# Substitutions in an antibody Fv against a CheW-like domain-containing protein

The target is a CheW-like domain-containing protein.

Target sequence: MGESGGARVVVCRVGGNRFALPVVAVREVVTSGIKARIPGAPAAVTGVVNLRGTLLTVISGAVLVGGAEPGLGGWLVVLAAFEGRVGIEVEEVEDIQIAEASEGVALLDVESLIRPLLAVGAAKG

Starting Fv, numbered sequentially along each chain: VH: QVQLQQSGAELARPGASVKLSCKASGYTFTSYNINWVKQRTGQGLEWIGEILLADDYTYYNEKFKGKATLTADKSSSTAYMQLSSLTSEDSAVYFCTREAVINGRYQNRFAYWGQGTLVTVSA VL: QAVVTQESALTTSPGETVTLTCRSSTGLESKLDKFNWVQEKPDHLFTGLIGGNTNRLPGVPARFSGSLIGDKAALTITGAQTEDEAIYFCALGGFLSAVFGGGTKLTVL

All structures and binding effects described here come from computed predictions, not measurements.

## 1. Heavy-chain Ala54Asn and Tyr59Trp

Binding under heavy-chain Ala54Asn and Tyr59Trp is predicted to be preserved. In CDR-H2, Asn54 rests against target Gly6 just as alanine does, while Trp59 loses the tyrosine's faint contact with target Val23. Neither larger side chain finds a new partner, and the starting Fv remains the working design.

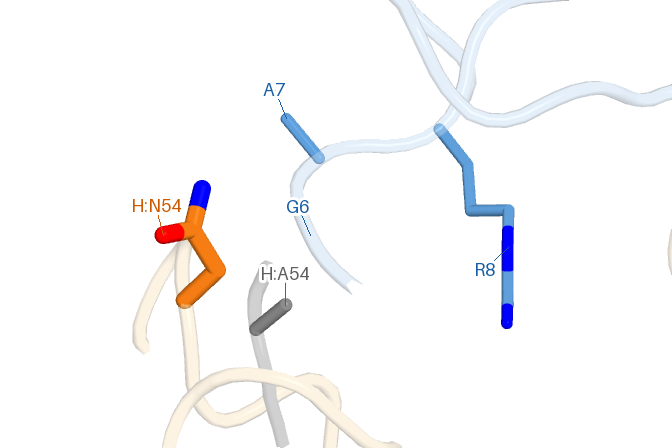
Heavy-chain Ala54Asn, with the old side chain gray, the new one orange, and target Gly6, Ala7 and Arg8 blue. The close-ups each come from a single predicted structure, whose polar contacts are dashed; the discussion ignores those that don't recur across predictions.

## 2. Light-chain Phe95Leu and Leu96Arg

Light-chain Phe95Leu with Leu96Arg improves predicted binding. In CDR-L3, Leu95 keeps the hydrophobic contacts with target Val23, Val26 and Ile96 but gives up those with Arg27 and Glu28. Light-chain Arg96 lies against target Arg27, which the old leucine only grazes. That brings two positive charges together, so the contacts do not readily explain the gain. Both substitutions enter the working design.

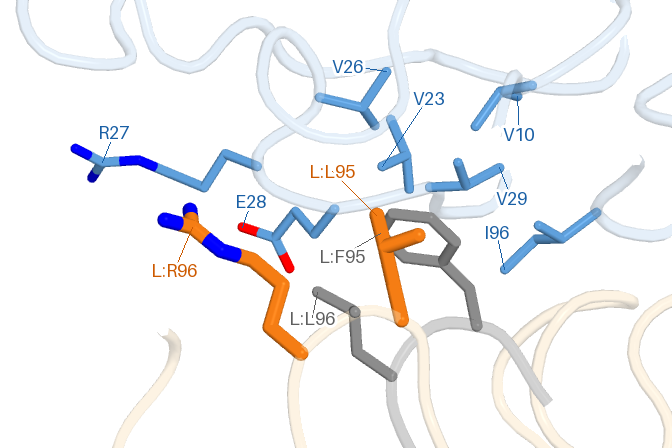
Light-chain Phe95Leu and Leu96Arg with target Val23, Val26, Arg27, Glu28 and Ile96.

## 3. Heavy-chain Asn33Val and Asp55Gln

Versus the working design, the candidate with heavy-chain Asn33Val and Asp55Gln is predicted to be the weaker binder. Val33 in CDR-H1 makes fuller contact with target Arg8, and Gln55 keeps the aspartate's hydrogen bond to that residue's backbone. Heavy-chain Ala54, however, loses target Gly6. Less polar, less acidic surroundings may suit the arginine poorly, though neither substitution is isolated. Both are dropped.

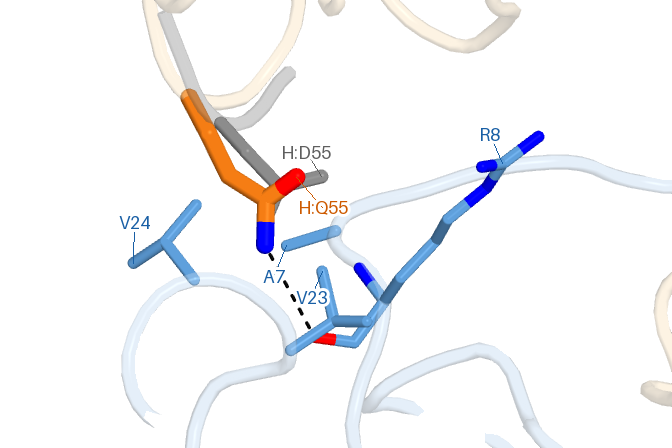
Heavy-chain Asp55Gln with target Ala7, Arg8, Val23 and Val24.

## 4. Heavy-chain Tyr32Phe and light-chain Ser30Asn

Modelled binding after heavy-chain Tyr32Phe and light-chain Ser30Asn is better than that of the working design. The CDR-H1 ring loses a hydrogen bond to the backbone of target Gly5, but now covers Glu3 as well as Ser4 and Gly5. In CDR-L1, Asn30 only skims the target, like the serine before it, while Leu32 gains target Val10. Either loop could supply the benefit, and both substitutions are carried forward.

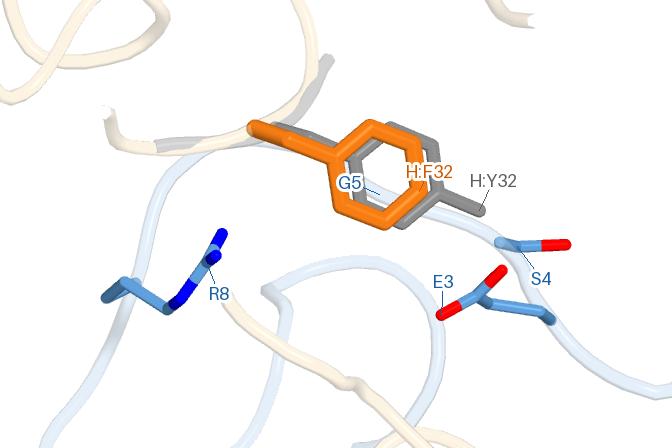
Heavy-chain Tyr32Phe with target Glu3, Ser4, Gly5 and Arg8.

## 5. Heavy-chain Ser31Gln and light-chain Leu32Ile

Computed binding holds steady under heavy-chain Ser31Gln and light-chain Leu32Ile. Gln31 keeps the main-chain hydrogen bond with target Gly6 and adds a bond to the Gly5 backbone. Light-chain Ile32 trades target Val10 for Val93, while light-chain Lys31 loses its hold on target Val29. Gains and losses may cancel, and the working design is unchanged.

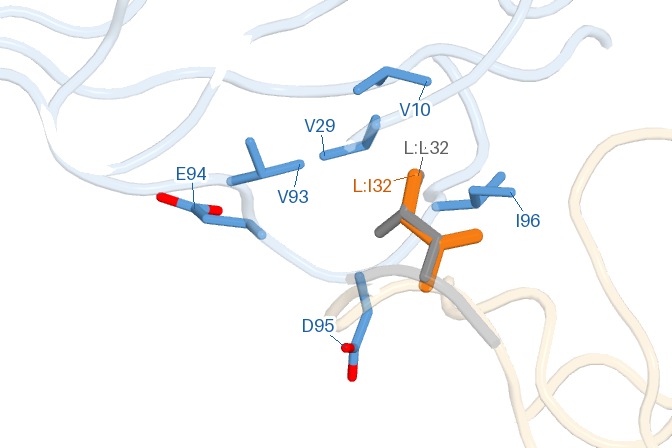
Light-chain Leu32Ile with target Val10, Val29, Val93 and Ile96.

## 6. Heavy-chain Ser31Lys and light-chain Arg96Lys

Heavy-chain Ser31Lys with light-chain Arg96Lys has essentially no effect on predicted binding. The new Lys31 adds a salt bridge to target Glu100, and Lys96 sits against target Arg27 much as arginine does. A salt bridge between flexible side chains often barely repays the cost of ordering them and shedding water, which may apply here. Neither substitution is kept.

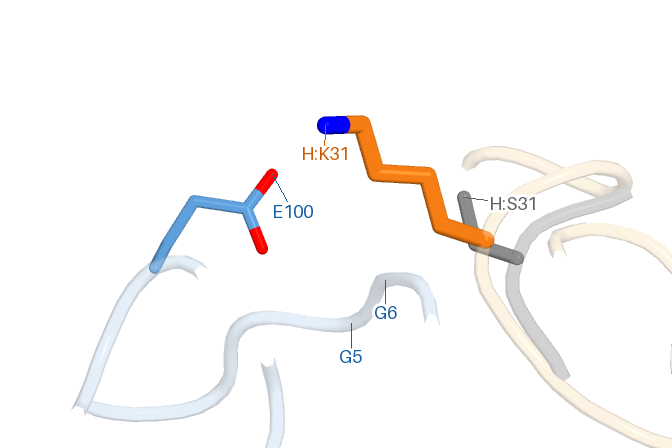
Heavy-chain Ser31Lys with target Gly5, Gly6 and Glu100.

## 7. Light-chain Glu29Asp and Asn30Gly

The candidate with light-chain Glu29Asp and Asn30Gly is expected to bind about as well as the working design. Both original CDR-L1 residues only brush the target strand around Val29 and Val30. Asp29 falls out of steady contact and Gly30 stays marginal, so there seems to be little to lose in this pose. The working design stands.

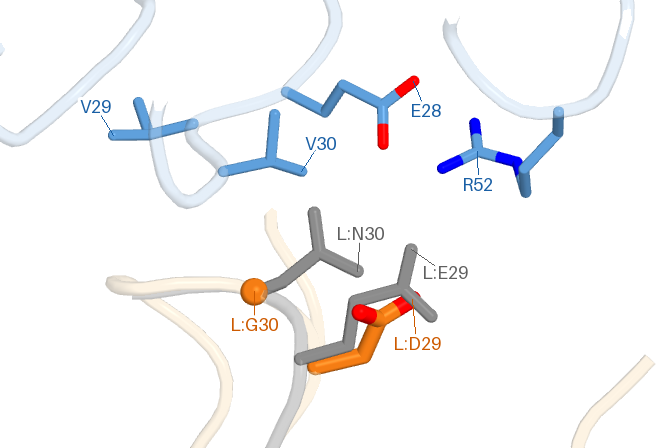
Light-chain Glu29Asp and Asn30Gly with target Glu28, Val29, Val30 and Arg52.

## 8. Heavy-chain Leu52Tyr and Asp55Glu

Predicted binding after heavy-chain Leu52Tyr and Asp55Glu is on par with that of the working design. Tyr52 reaches target Arg8 and Val23, where leucine hardly makes contact, and Glu55 adds a salt bridge to Arg8 while keeping the bond to its backbone. Heavy-chain Arg105 loses a hydrogen bond to target Gln97. The richer CDR-H2 contacts bring no net benefit, and the pair is left out.

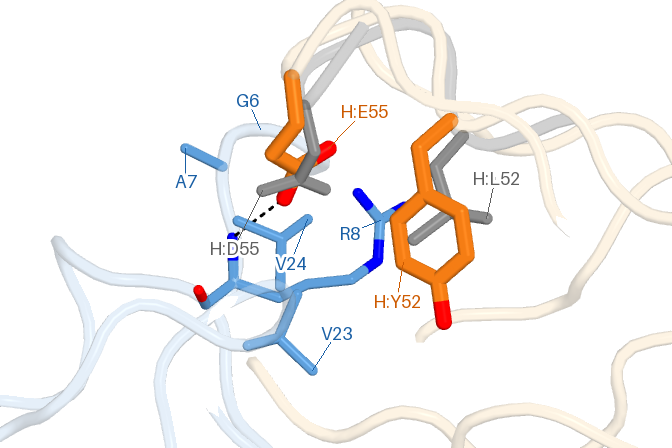
Heavy-chain Leu52Tyr and Asp55Glu with target Ala7, Arg8, Val23 and Val24.

## 9. Light-chain Asn30Arg and Leu95Ser

Modelled binding is preserved under light-chain Asn30Arg and Leu95Ser. Arg30 forms a salt bridge with target Glu28 but also approaches the like charge of target Arg52. The small Ser95 scarcely reaches target Val23, Val26 and Ile96, which leucine covers. The new bridge may offset the lost packing, or neither may matter much. Neither substitution is adopted.

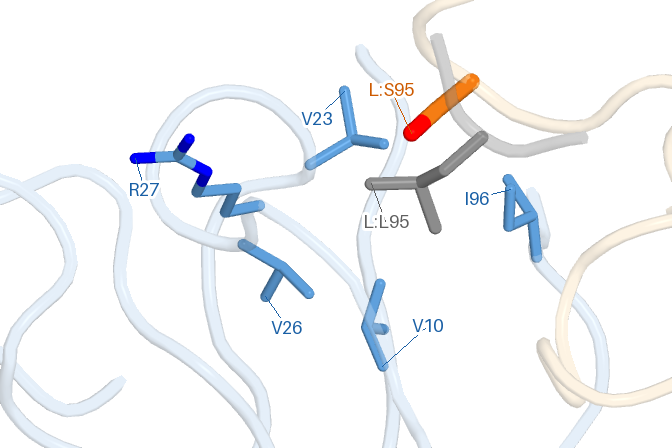
Light-chain Leu95Ser with target Val23, Val26, Arg27 and Ile96.

## 10. Heavy-chain Tyr57Gln and light-chain Leu95Glu

Heavy-chain Tyr57Gln with light-chain Leu95Glu improves computed binding. Gln57 in CDR-H2 takes over the tyrosine's contact with target Val24. Glu95 still touches target Val23 and Ile96 but lets go of Val26 and Arg27. Nearby, the charge of light-chain Arg96 no longer sits close to that of target Arg27, and light-chain Asn30 settles against target Glu28. Relief of repulsion is a plausible contributor, though the credit cannot be split. Both substitutions join the working design.

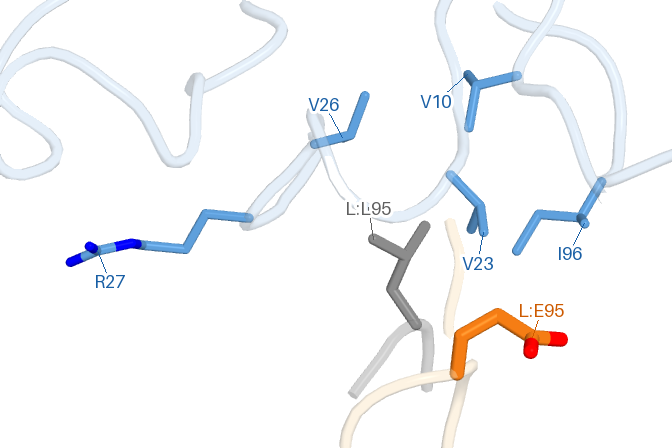
Light-chain Leu95Glu with target Val23, Val26, Arg27 and Ile96.

## 11. Heavy-chain Ser31Arg and light-chain Glu95Asp

Against the working design, the candidate with heavy-chain Ser31Arg and light-chain Glu95Asp is predicted to be an equally good binder. Arg31 bridges to target Glu100, and Asp95 retains target Val23 and Ile96. Meanwhile heavy-chain Arg105 loses its salt bridge with target Glu94. As in candidate 6, reaching Glu100 comes with no overall gain, so the working design stays.

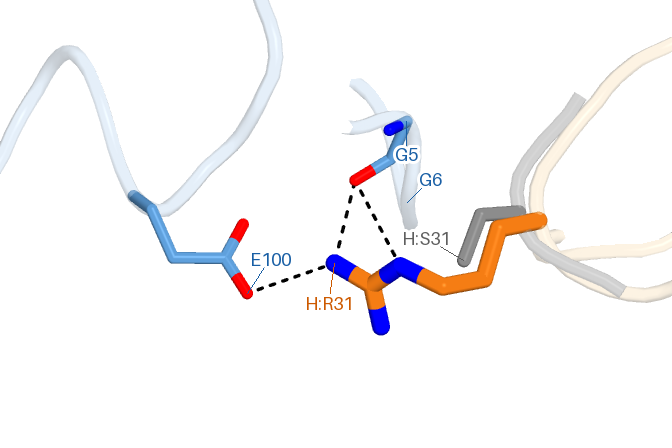
Heavy-chain Ser31Arg with target Gly5, Gly6 and Glu100.

## 12. Heavy-chain Asp55Gly and Glu99Leu

Predicted binding after heavy-chain Asp55Gly and Glu99Leu is far worse than that of the working design. Gly55 gives up both the contact with target Ala7 and the hydrogen bond to the Arg8 backbone. In CDR-H3, Leu99 cannot replace the glutamate's salt bridge to that same arginine. Light-chain Glu95 pairs with target Arg8 instead, apparently without making up for the two lost partners. The candidate is discarded.

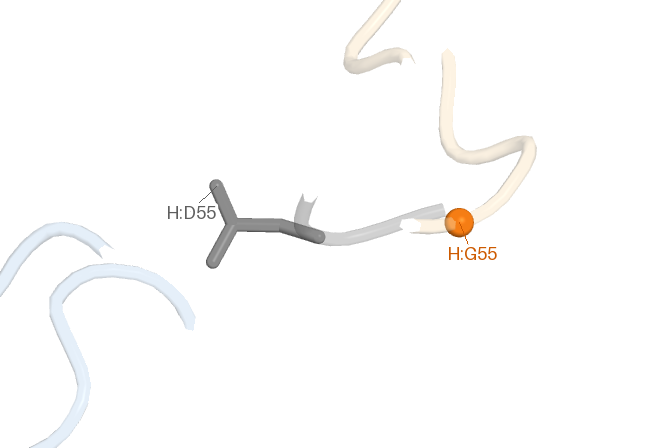
Heavy-chain Asp55Gly, with the old binder laid onto the new pose and no target residue near enough to draw.

## 13. Light-chain Leu32Ile and Lys34Asn

Under light-chain Leu32Ile and Lys34Asn, modelled binding is severely impaired. Ile32 keeps the leucine's contacts with target Val29 and Ile96, whereas Asn34 loses the CDR-L1 salt bridge to target Asp95 and finds nothing in its place. Since Leu32Ile is tolerated in candidate 5, the missing charge pair is the likelier cause, although the backgrounds differ. Neither substitution is retained.

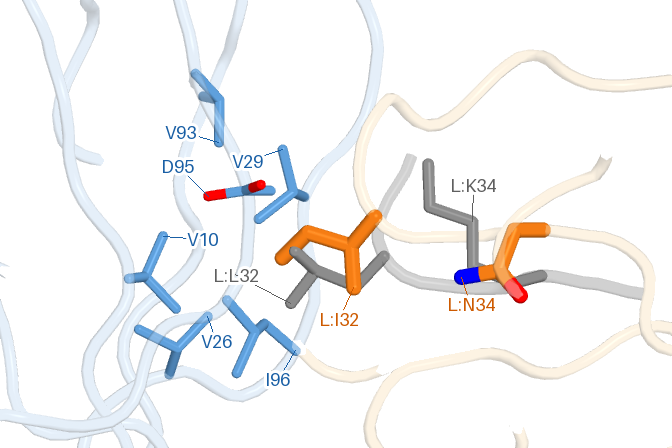
Light-chain Leu32Ile and Lys34Asn with target Val29, Val93, Asp95 and Ile96.

## 14. Heavy-chain Asp55Glu and light-chain Arg96Gly

Heavy-chain Asp55Glu with light-chain Arg96Gly leaves predicted binding about the same. Glu55 again keeps the hydrogen bond to the target Arg8 backbone. Gly96 loses the arginine's bonds to the backbone of target Val24 and Val26, along with its contact with Arg27, while light-chain Glu95 gains a salt bridge to target Arg8. Arg96 thus looks replaceable in this setting, but the working design does not change.

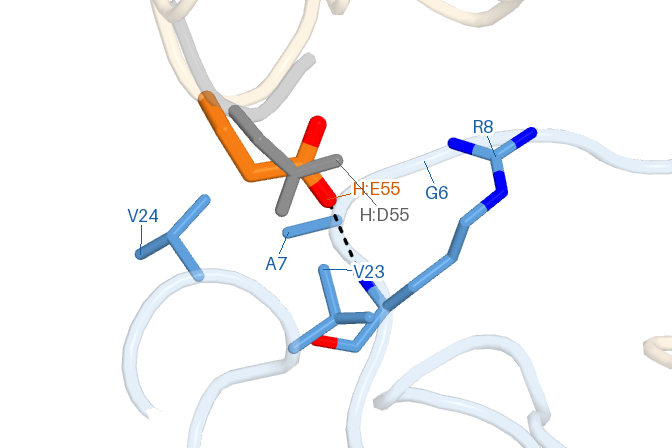
Heavy-chain Asp55Glu with target Ala7, Arg8, Val23 and Val24.

## 15. Heavy-chain Ala54Phe and light-chain Asn30Val

Compared with the working design, the candidate with heavy-chain Ala54Phe and light-chain Asn30Val is expected to be a much weaker binder. Phe54 touches the same target residues as alanine, Gly6 and Ala7, but neighboring heavy-chain Asp55 loses target Ala7 and the Arg8 backbone, suggesting that the ring displaces it. Light-chain Val30 also loses the asparagine's contact with target Glu28 and its hydrogen bond to the Val29 backbone. Either loss could matter, and both substitutions are rejected.

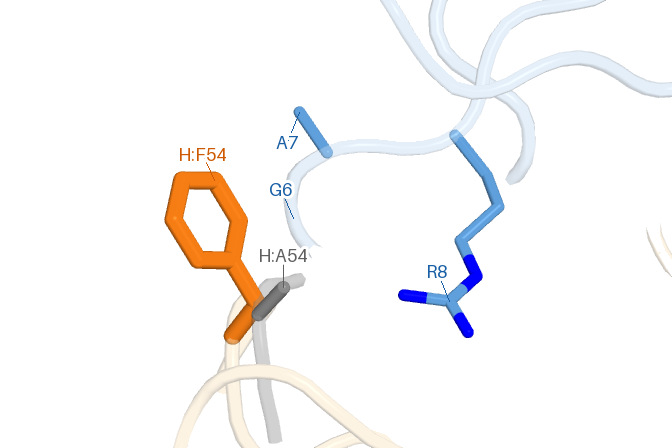
Heavy-chain Ala54Phe with target Gly6, Ala7 and Arg8.

## 16. Heavy-chain Ser31Asn and light-chain Arg96Lys

Computed binding after heavy-chain Ser31Asn and light-chain Arg96Lys is worse than that of the working design. Asn31 keeps the main-chain bond with target Gly6 but loses the one to Arg8. Lys96 still bonds to the backbone of target Val26, yet misses Val24 and Arg27. Lysine is tolerated here in candidate 6 and glycine in candidate 14, so the cause may lie partly in the heavy chain, where Val101 also loses a backbone bond to target Glu3. The pair is set aside.

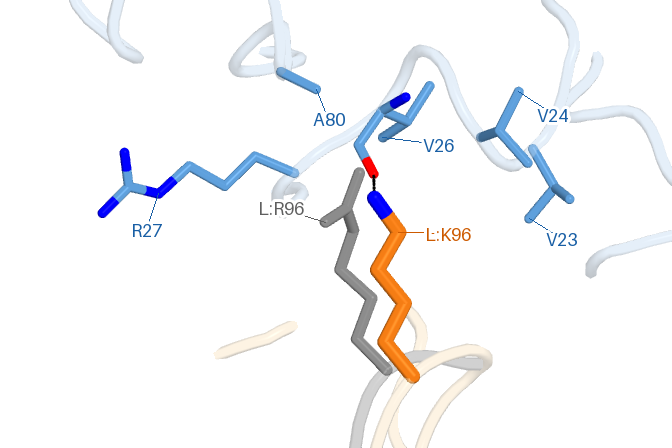
Light-chain Arg96Lys with target Val24, Val26 and Arg27.

## 17. Light-chain Glu29Ser and Leu32Ala

Binding under light-chain Glu29Ser and Leu32Ala is predicted to be greatly impaired. In the working design, Glu29 now forms a salt bridge with target Arg52, and Leu32 sits on target Val29 and Ile96. The shorter side chains would plausibly sacrifice both interactions, but the candidate cannot be placed reliably on the target, so its contacts are unknown. It is not taken forward.

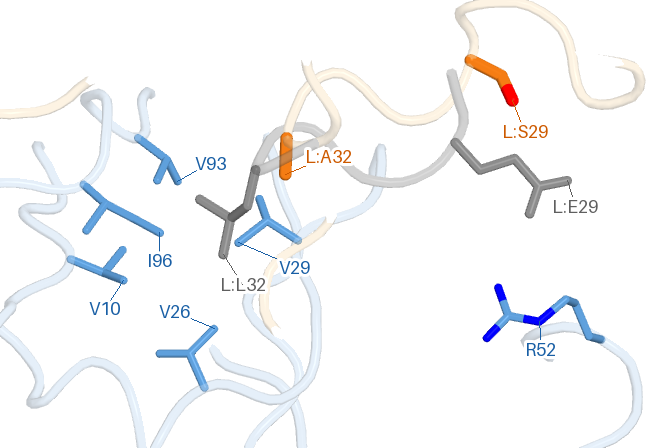
Light-chain Glu29Ser and Leu32Ala laid onto the earlier design's pose, with target Val10, Val29, Arg52 and Ile96.

## The final design and what the target wants

The best design is candidate 10, which is predicted to bind far better than the starting Fv. It carries heavy-chain Tyr32Phe and Tyr57Gln with light-chain Ser30Asn, Phe95Glu and Leu96Arg.

Final sequence: VH: QVQLQQSGAELARPGASVKLSCKASGYTFTSFNINWVKQRTGQGLEWIGEILLADDQTYYNEKFKGKATLTADKSSSTAYMQLSSLTSEDSAVYFCTREAVINGRYQNRFAYWGQGTLVTVSA VL: QAVVTQESALTTSPGETVTLTCRSSTGLENKLDKFNWVQEKPDHLFTGLIGGNTNRLPGVPARFSGSLIGDKAALTITGAQTEDEAIYFCALGGERSAVFGGGTKLTVL

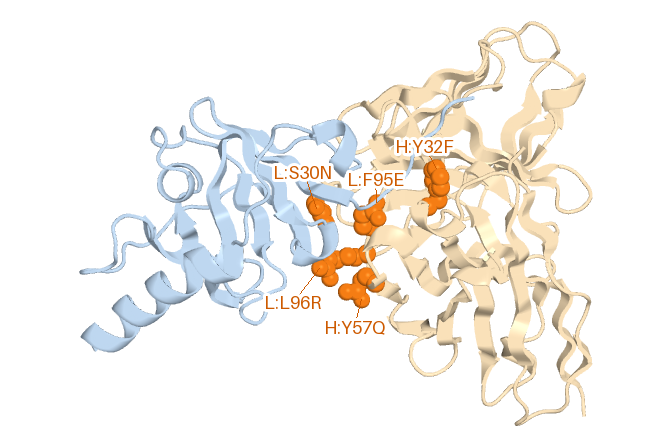
The final complex, with the target pale blue, the binder pale orange and side chains that differ from the start as orange spheres.

Around target residues 3 to 8, the predictions favor acidic partners for Arg8: heavy-chain Glu99 for the salt bridge, and Asp or Glu at heavy-chain 55 for the bond to its backbone. They also favor a phenylalanine at heavy-chain 32 across target Glu3 to Gly5, and a modest side chain at heavy-chain 54.

Along the target's strands and the loop from Glu94 to Ile98, they favor hydrophobic packing surrounded by complementary charges. A branched aliphatic residue at light-chain 32 covers target Val29 and Ile96, and light-chain Asn30 bonds to the Val29 backbone. Light-chain Lys34, Lys31 and Glu29 pair with target Asp95, Glu92 and Arg52, respectively, and heavy-chain Arg105 pairs with target Glu94. CDR-L3 is more permissive, with an acid at light-chain 95 beside Arg96 among the favored combinations.

Extra salt bridges from heavy-chain 31 or light-chain 30 come with no predicted gain. Because every candidate changes two residues, the warnings apply to pairs. The predictions disfavor removing both heavy-chain acids at target Arg8, combining bulk at heavy-chain 54 with a nonpolar light-chain 30, and altering light-chain Leu32 while taking the charge from light-chain Lys34 or Glu29.